# Editing a minibinder against a RiboL-PSP-HEPN domain-containing protein

An arginine stood at the center of the site on the target, a RiboL-PSP-HEPN domain-containing protein from Bacteroidia, between a leucine-rich helix and a loop bearing phenylalanines. The binder was an 85-residue minibinder. All structures and changes in binding described here were computed, and none was measured.

Target sequence: MNNDKLKKQLLAEELVLLEKSVTTLQLSVDKCRKILQKKEYTFEDMESFDSLTSKFGRTSDLYTQKVIRTIWMLLHEPFVPFIDLLNKAEKIRLVYSADKLLEIRDLRNQIAHEYIPEAVPGLVPEVIELTTFLFKSIEVSKQFIENRNWLPLAGADL

Starting binder sequence: SEELNRIRTGLQLALLRVVSDMKNYDEIKDADKLKAFKADKAKKADAILAAAKKHGLSDDMKDLKAMVDELMKKINEAIKELEAQ

Here is the predicted structure of the unmutated complex.
Amino acid sequence: MNNDKLKKQLLAEELVLLEKSVTTLQLSVDKCRKILQKKEYTFEDMESFDSLTSKFGRTSDLYTQKVIRTIWMLLHEPFVPFIDLLNKAEKIRLVYSADKLLEIRDLRNQIAHEYIPEAVPGLVPEVIELTTFLFKSIEVSKQFIENRNWLPLAGADL
Amino acid sequence: SEELNRIRTGLQLALLRVVSDMKNYDEIKDADKLKAFKADKAKKADAILAAAKKHGLSDDMKDLKAMVDELMKKINEAIKELEAQ
Repeated sequence: MNNDKLKKQLLAEELVLLEKSVTTLQLSVDKCRKILQKKEYTFEDMESFDSLTSKFGRTSDLYTQKVIRTIWMLLHEPFVPFIDLLNKAEKIRLVYSADKLLEIRDLRNQIAHEYIPEAVPGLVPEVIELTTFLFKSIEVSKQFIENRNWLPLAGADL
Repeated sequence: SEELNRIRTGLQLALLRVVSDMKNYDEIKDADKLKAFKADKAKKADAILAAAKKHGLSDDMKDLKAMVDELMKKINEAIKELEAQ
């Protein structure tokens, strides 16, 4: 009993953080979509691209490594490795697409190992595209949570 | 007291966060990075458990401590596998 209450409390906290991260990522996507259309990039434009890729990674990690893991614990499912987790989550409609989330993980890993600053603008179109699928998956998960009534009222506004 | 109940819930939630973080160990494919991850999570868990002991709450943490111990075993096995490669 108390363990489920604690897990629901943790989920509520993680969802607040995720919502804030989604909002800042959305703003960065909107800004960088306009910047991409320019013929030349200023220093400030390059900083905006760096901010976008950082927010993409943070939001992706918060979603798949905290929120989805906490939901998995609330389902009383045994531990499974990350790839198996995503495949099983798709089958129960906890996430939109395991394949898309694996593409997001791979892009996030590529960003984390990108040492050439001038290569970052080349990643931005794919970051913007995959953010669409990341947000779609987050909405699927929010519906999954709502259907189970785990977070009545306080967590429903995510 | 109500203050002790708040402390108990806060410590339990903090340790649950450590347990949740530890479940992501399988995505760490570098033995040295996984050792650093293990050390960081052990340090955090030990601090939380020490605080719980000071408040007489060790029994309230027992199930979460068992989860930490189980995950530490899995992390140690993963380190051995990476070092064998």

That arginine, target R69, met K23, N24 and D26 on helix 1 of the binder. Earlier turns of this helix lay against target L6 and L10, while its far end reached the target loop carrying F79, P81 and F82. Each design was made from the current lead, meaning the best design so far, beginning with the starting sequence.

## D26E and E27V

Binder D26 formed a salt bridge with target R69, touched P81 and hydrogen-bonded to the backbone of F82. Its helix 1 neighbor E27 rested against target F82 and paired with R105. Together, D26E and E27V gave a large predicted loss, and the binder could no longer be placed reliably. Lengthening one acidic side chain and removing the other may have disrupted both salt bridges, although neither edit was tested alone.

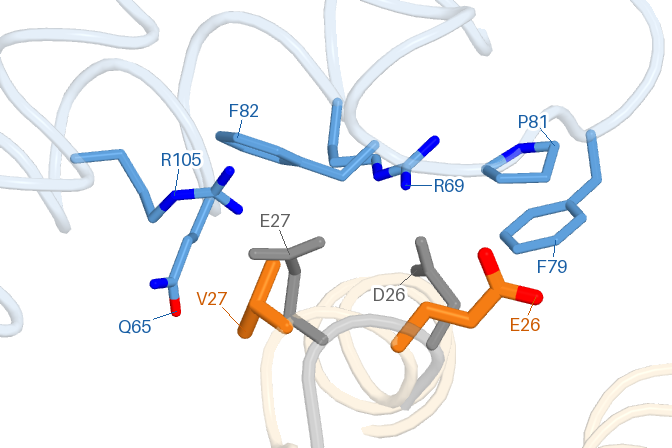
D26E and E27V near target R69, P81, F82 and R105, with old side chains in gray, new ones in orange and target residues in blue. These views use one predicted model apiece and draw its polar contacts as dashes; the description keeps to bonds found in a majority of the models.

## L16S and E27A

L16S replaced a helix 1 leucine nestled among target L6, K7, L10 and M73, while E27A removed the glutamate that met target F82 and R105. Predicted affinity fell sharply. No dependable binding arrangement emerged. Serine and alanine are both small, so the design probably gave up hydrophobic burial in one place and a charge pair in another.

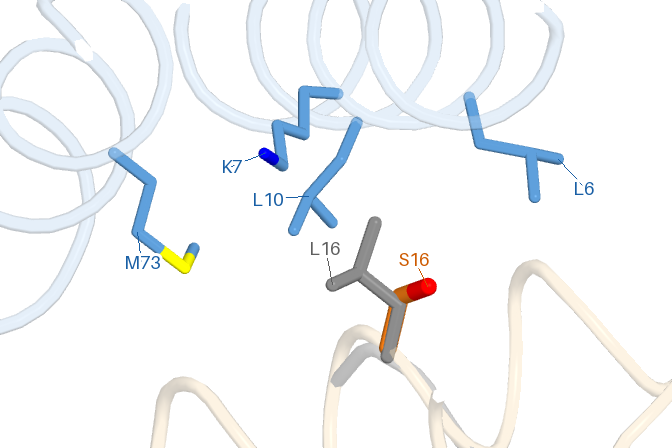
L16S laid onto the earlier design's pose, with target L6, K7, L10 and M73.

## Q12W and N24E

On binder helix 1, Q12 leaned against target L6, and N24 hydrogen-bonded to target R69 and the backbone of Q65. The combination of Q12W and N24E was computed to be highly unfavorable, leaving the binder's position uncertain. Tryptophan may have been too bulky, or glutamate may have failed to replace asparagine as a hydrogen-bond donor.

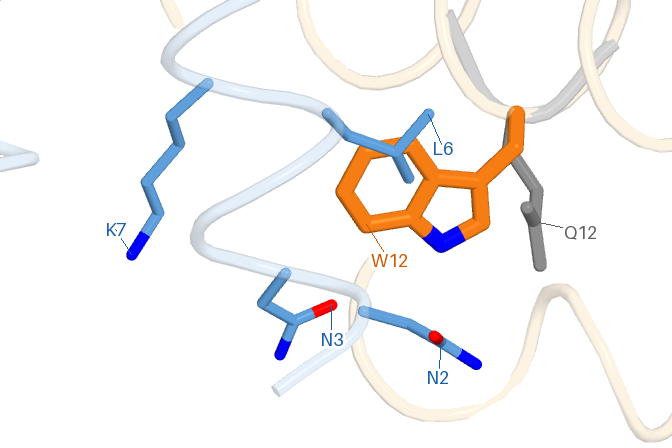
Q12W laid onto the earlier design's pose, with target N2, N3, L6 and K7.

## T9I

T9I put a larger, nonpolar side chain early in binder helix 1, where threonine only grazed target L6 and Q9. The edit was predicted to be very harmful, and the complex had no well-defined geometry. The threonine's faint contacts did not explain so large an effect.

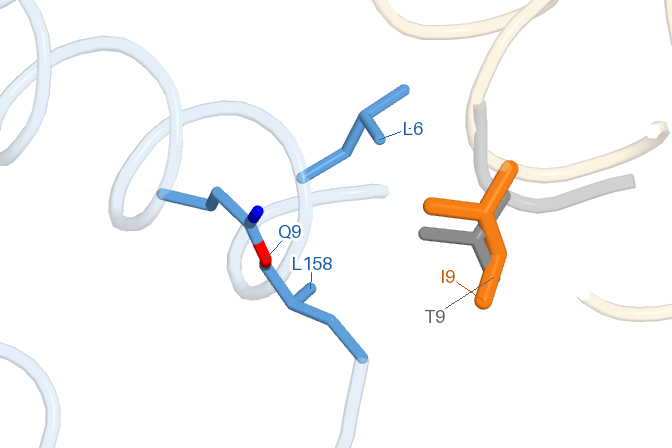
T9I beside target L6, Q9 and L158.

## Y25Q

Binder Y25, near the end of helix 1, lay against F79 in the target loop. With Y25Q, the predicted effect was strongly negative. The binder's placement became unreliable, possibly because a flexible polar amide could not stand in for the broad surface of an aromatic ring.

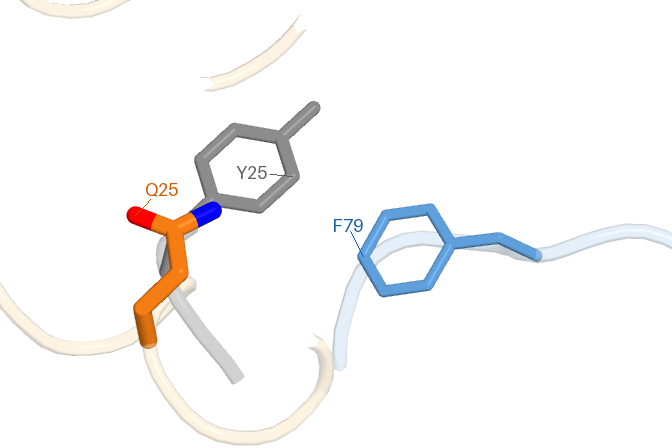
Y25Q beside target F79.

## Y25F

Y25F removed the hydroxyl from the same binder tyrosine, whose partner was target F79. Predicted affinity rose, and this design became the current lead. The new phenylalanine still lay against F79. Taken with the glutamine result, this suggested that the position suited a nonpolar ring, although the unchanged contact did not show why losing the hydroxyl helped.

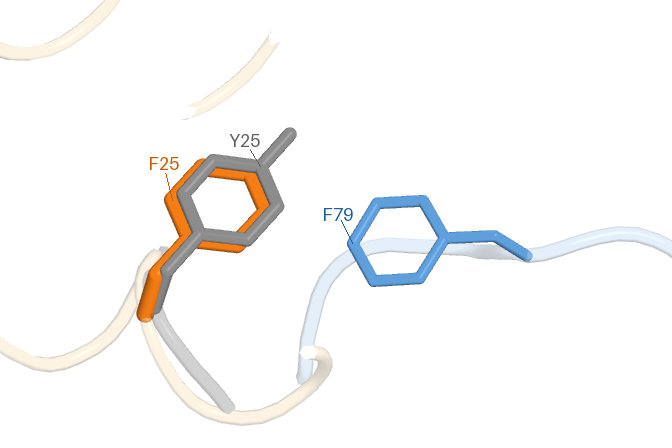
Y25F beside target F79.

## L16V and D26F

L16V shortened the binder leucine seated among target L6, K7, L10 and M73. D26F put a ring in place of the aspartate that engaged target R69, P81 and F82. A large predicted loss followed. The binder was modelled in a different pose, with its new valine against the target's own V16 and E19 and its new phenylalanine lacking a consistent partner. Altering a hydrophobic anchor and a polar one together probably undermined the original arrangement.

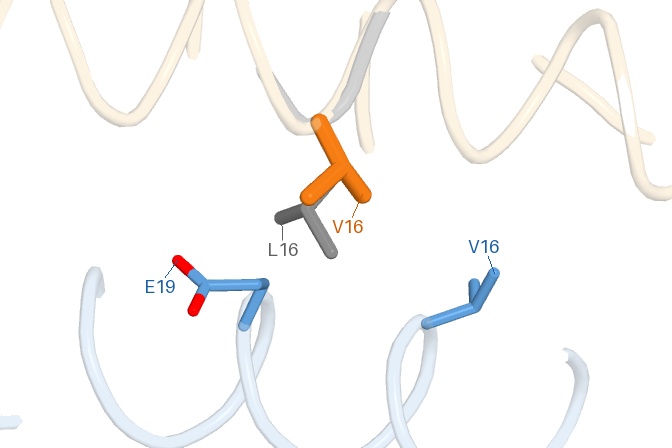
L16V with target V16 and E19, the old binder laid onto the new pose.

## Q12V

Q12V exchanged the helix 1 glutamine that touched target L6 for a short, branched side chain. This single edit was computed to be strongly unfavorable. No trustworthy model of the complex resulted. Although valine might seem a natural partner for a leucine, branching close to the backbone may have fitted poorly here or weakened the helix.

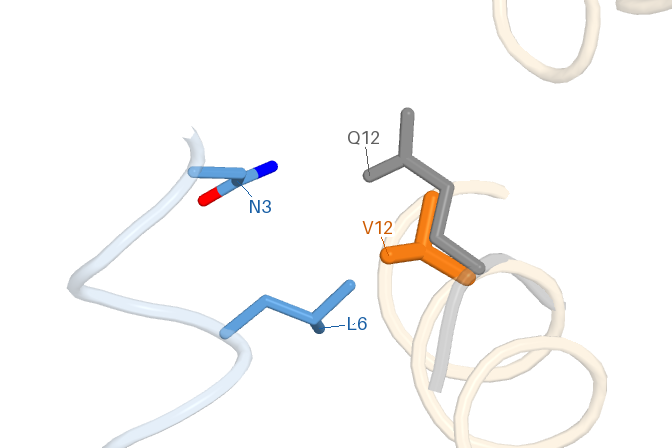
Q12V laid onto the earlier design's pose, with target N3 and L6.

## L13K and K23Q

In the current lead, binder L13 contacted target L6, Q9 and L10. Binder K23 lay along target R69, M73 and F79 and hydrogen-bonded to R69 through its backbone. L13K with K23Q was predicted to be harmless but offered no clear gain, so neither edit was kept.

Binder K13 traded the leucine's contacts for a salt bridge with target E13, Q23 preserved the old lysine's contacts, and binder L71 came to touch target F79. Both positions appeared tolerant, though opposing effects could have cancelled.

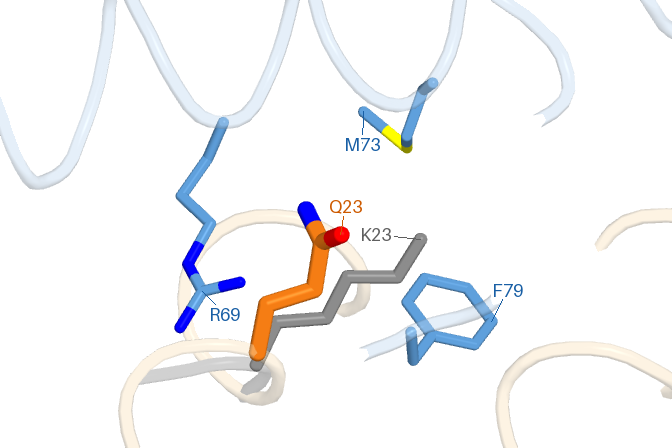
K23Q with target R69, M73 and F79.

## S20R

Binder S20, on helix 1, faced target L10, E14, R69, T70 and M73 but hardly reached them. S20R was predicted to be helpful and joined Y25F in the current lead. The arginine formed a salt bridge with target E14, hydrogen-bonded to T70 and stretched along K66, R69 and M73. Filling this space and reaching an acidic partner apparently outweighed the nearby positive charge of K66.

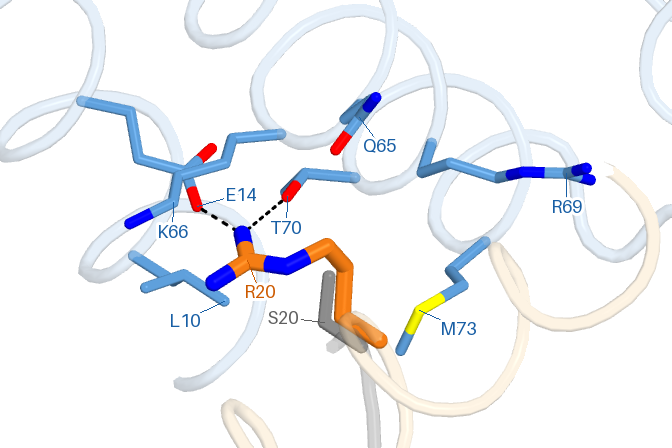
S20R among target E14, K66, R69, T70 and M73.

## T9V

T9V swapped a hydroxyl for a methyl group on the binder threonine that skimmed target L6 and Q9. Predicted affinity fell. Valine made the same marginal contacts, so the interface offered no clear explanation. Since isoleucine had also fared poorly, the position may have preferred some polarity.

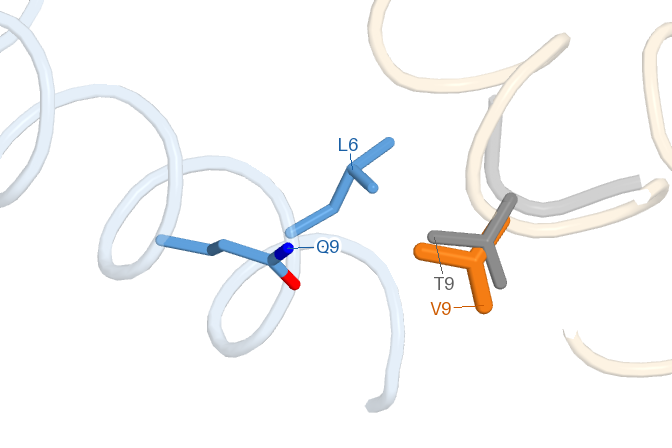
T9V beside target L6 and Q9.

## D26V and K74I

D26V removed the binder carboxylate that bonded to target R69 and the F82 backbone, beside P81. K74I replaced a helix 3 lysine resting on target F79. The pair was predicted to be very harmful.

Binder V26 touched target F79 and P81 but made no polar bonds, I74 had no stable contact with the target, and binder R20 lost its hydrogen bond to target T70. Nonpolar contact was probably a poor substitute for the aspartate's bonds, though K74I may have contributed.

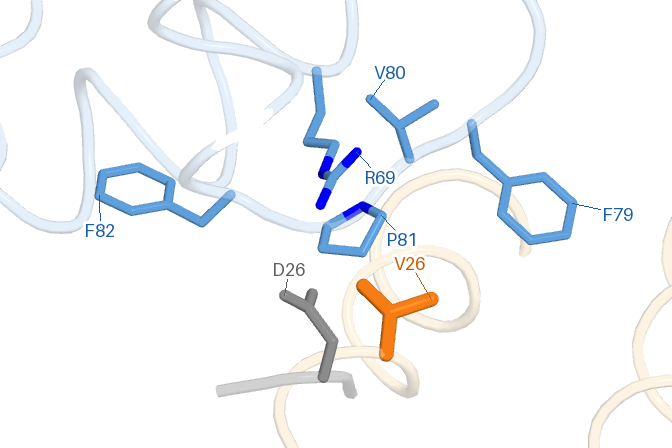
D26V with target R69, F79, V80, P81 and F82.

## L16D

L16D introduced an acid where the binder leucine met target L6, K7, L10 and M73. The predicted effect was severely negative, and no convincing bound position was found. This edit isolated position 16: a short, charged side chain would be expected to cover the largely nonpolar patch poorly and to be costly to remove from water.

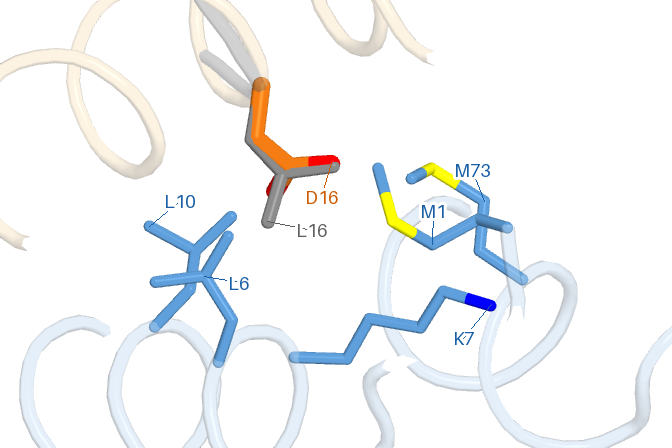
L16D laid onto the earlier design's pose, with target M1, L6, K7, L10 and M73.

## L16F and D26V

L16F enlarged the binder residue facing target L6, K7, L10 and M73, while D26V replaced the partner of target R69, P81 and F82. Predicted affinity dropped steeply. The model left the binder's location unresolved. Phenylalanine may have crowded the leucine's space, but D26V had already appeared in a design with a large predicted loss, so the ring's own effect remained unknown.

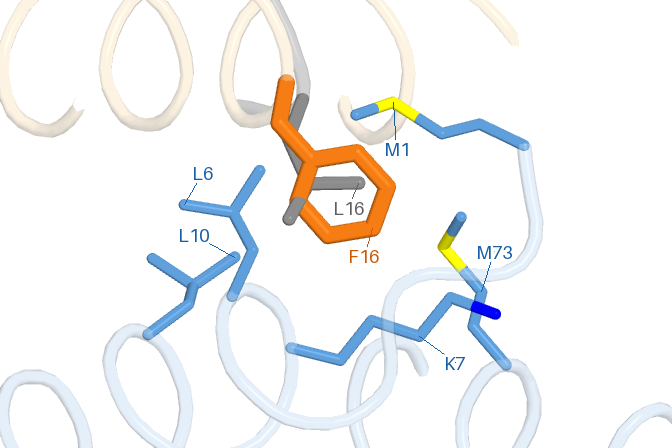
L16F with target M1, L6, K7, L10 and M73.

## R20I

Binder R20 paired with target E14, hydrogen-bonded to T70 and lay along K66, R69 and M73. R20I was computed to be highly unfavorable. Isoleucine retained only the contact with target M73. Binder R17 left target L10 and E13 for E14, close to the like-charged K66, and binder K23 lost its backbone hydrogen bond to target R69. A shorter, nonpolar residue seemed unable to serve this partly charged surface or keep its neighbors in place.

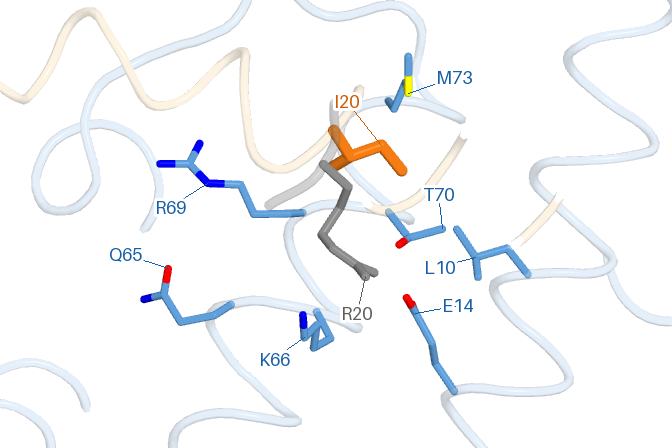
R20I among target E14, K66, R69, T70 and M73.

## Q12I and R20N

Q12I changed the binder glutamine next to target L6, and R20N replaced the arginine that reached target E14, K66, R69, T70 and M73. The result was a large predicted loss.

Binder I12 still touched target L6, and N20 kept target R69, M73 and the hydrogen bond to T70, but not E14 or K66. Binder L16 also parted from target L10, and binder K23 from target M73. The missing salt bridge was a plausible cause, as was branching at position 12, given the earlier valine result.

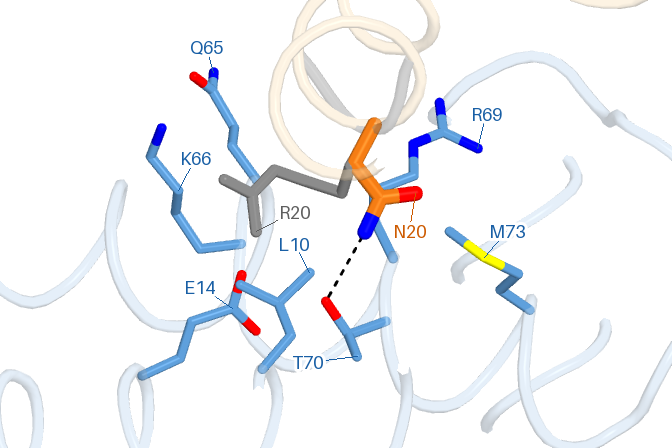
R20N among target E14, K66, R69, T70 and M73.

## K23S and K74M

K23S shortened the helix 1 lysine that lay along target R69, M73 and F79, and K74M replaced the helix 3 lysine on F79. Together they produced a predicted gain, and both were carried forward.

Binder S23 kept the backbone hydrogen bond to target R69, and both new residues touched F79. Binder V19, M67 and E70 also closed in on that ring, whereas F25 left it and R20 lost its contacts with target R69 and T70. Removing the two lysines may have allowed a snugger, less charged enclosure of F79, but neither edit could be credited separately.

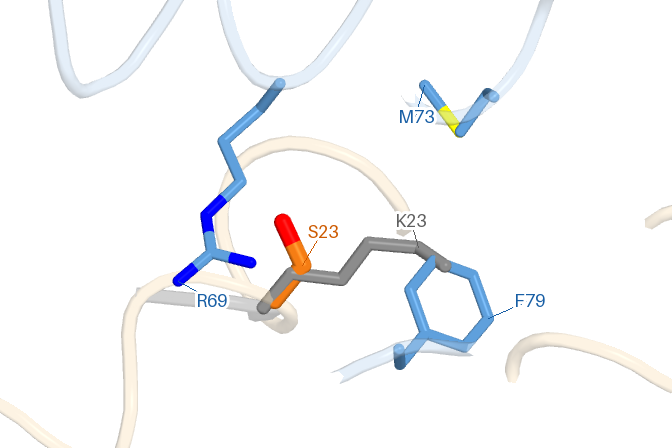
K23S with target R69, M73 and F79.

## The combined edits: S20R, K23S, Y25F and K74M

The best design overall carried these four edits. Its predicted binding was far better than that of the starting design, and its interface was modelled with confidence.

Final binder sequence: SEELNRIRTGLQLALLRVVRDMSNFDEIKDADKLKAFKADKAKKADAILAAAKKHGLSDDMKDLKAMVDELMKMINEAIKELEAQ

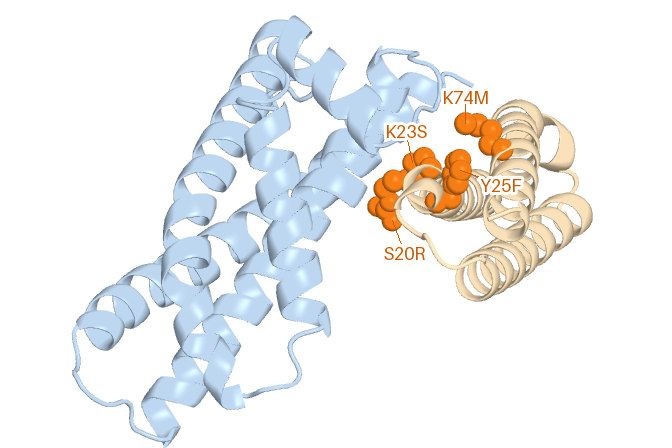
The whole final complex, with the target in pale blue, the binder in pale orange and side chains that differ from the start as orange spheres.

## What this target wants from a binder

The predictions favored a helix combining hydrophobic and charged anchors. On the binder, these were leucine at 16 for the target patch around L6, L10 and M73, arginine at 20 to reach target E14, and aspartate at 26 for target R69 and the F82 backbone. Binder N24 and E27 added polar bonds to target Q65, R69 and R105, although positions 24, 26 and 27 were only edited alongside others. Binder R17 and D21, never edited, paired with target E13 and K66.

Around target F79, the predictions favored a largely nonpolar enclosure drawn from binder helices 1 and 3, with serine at 23 and methionine at 74 as a pair and phenylalanine nearby at 25. Binder position 13 accepted lysine when accompanied by K23Q.

The predictions argued against replacing binder L16, particularly with an acid, against lengthening or neutralizing D26, and against short, uncharged residues at 20 or glutamine at 25. They also disfavored valine and isoleucine at 9 and 12, where threonine and glutamine fared best despite their limited contact with the target.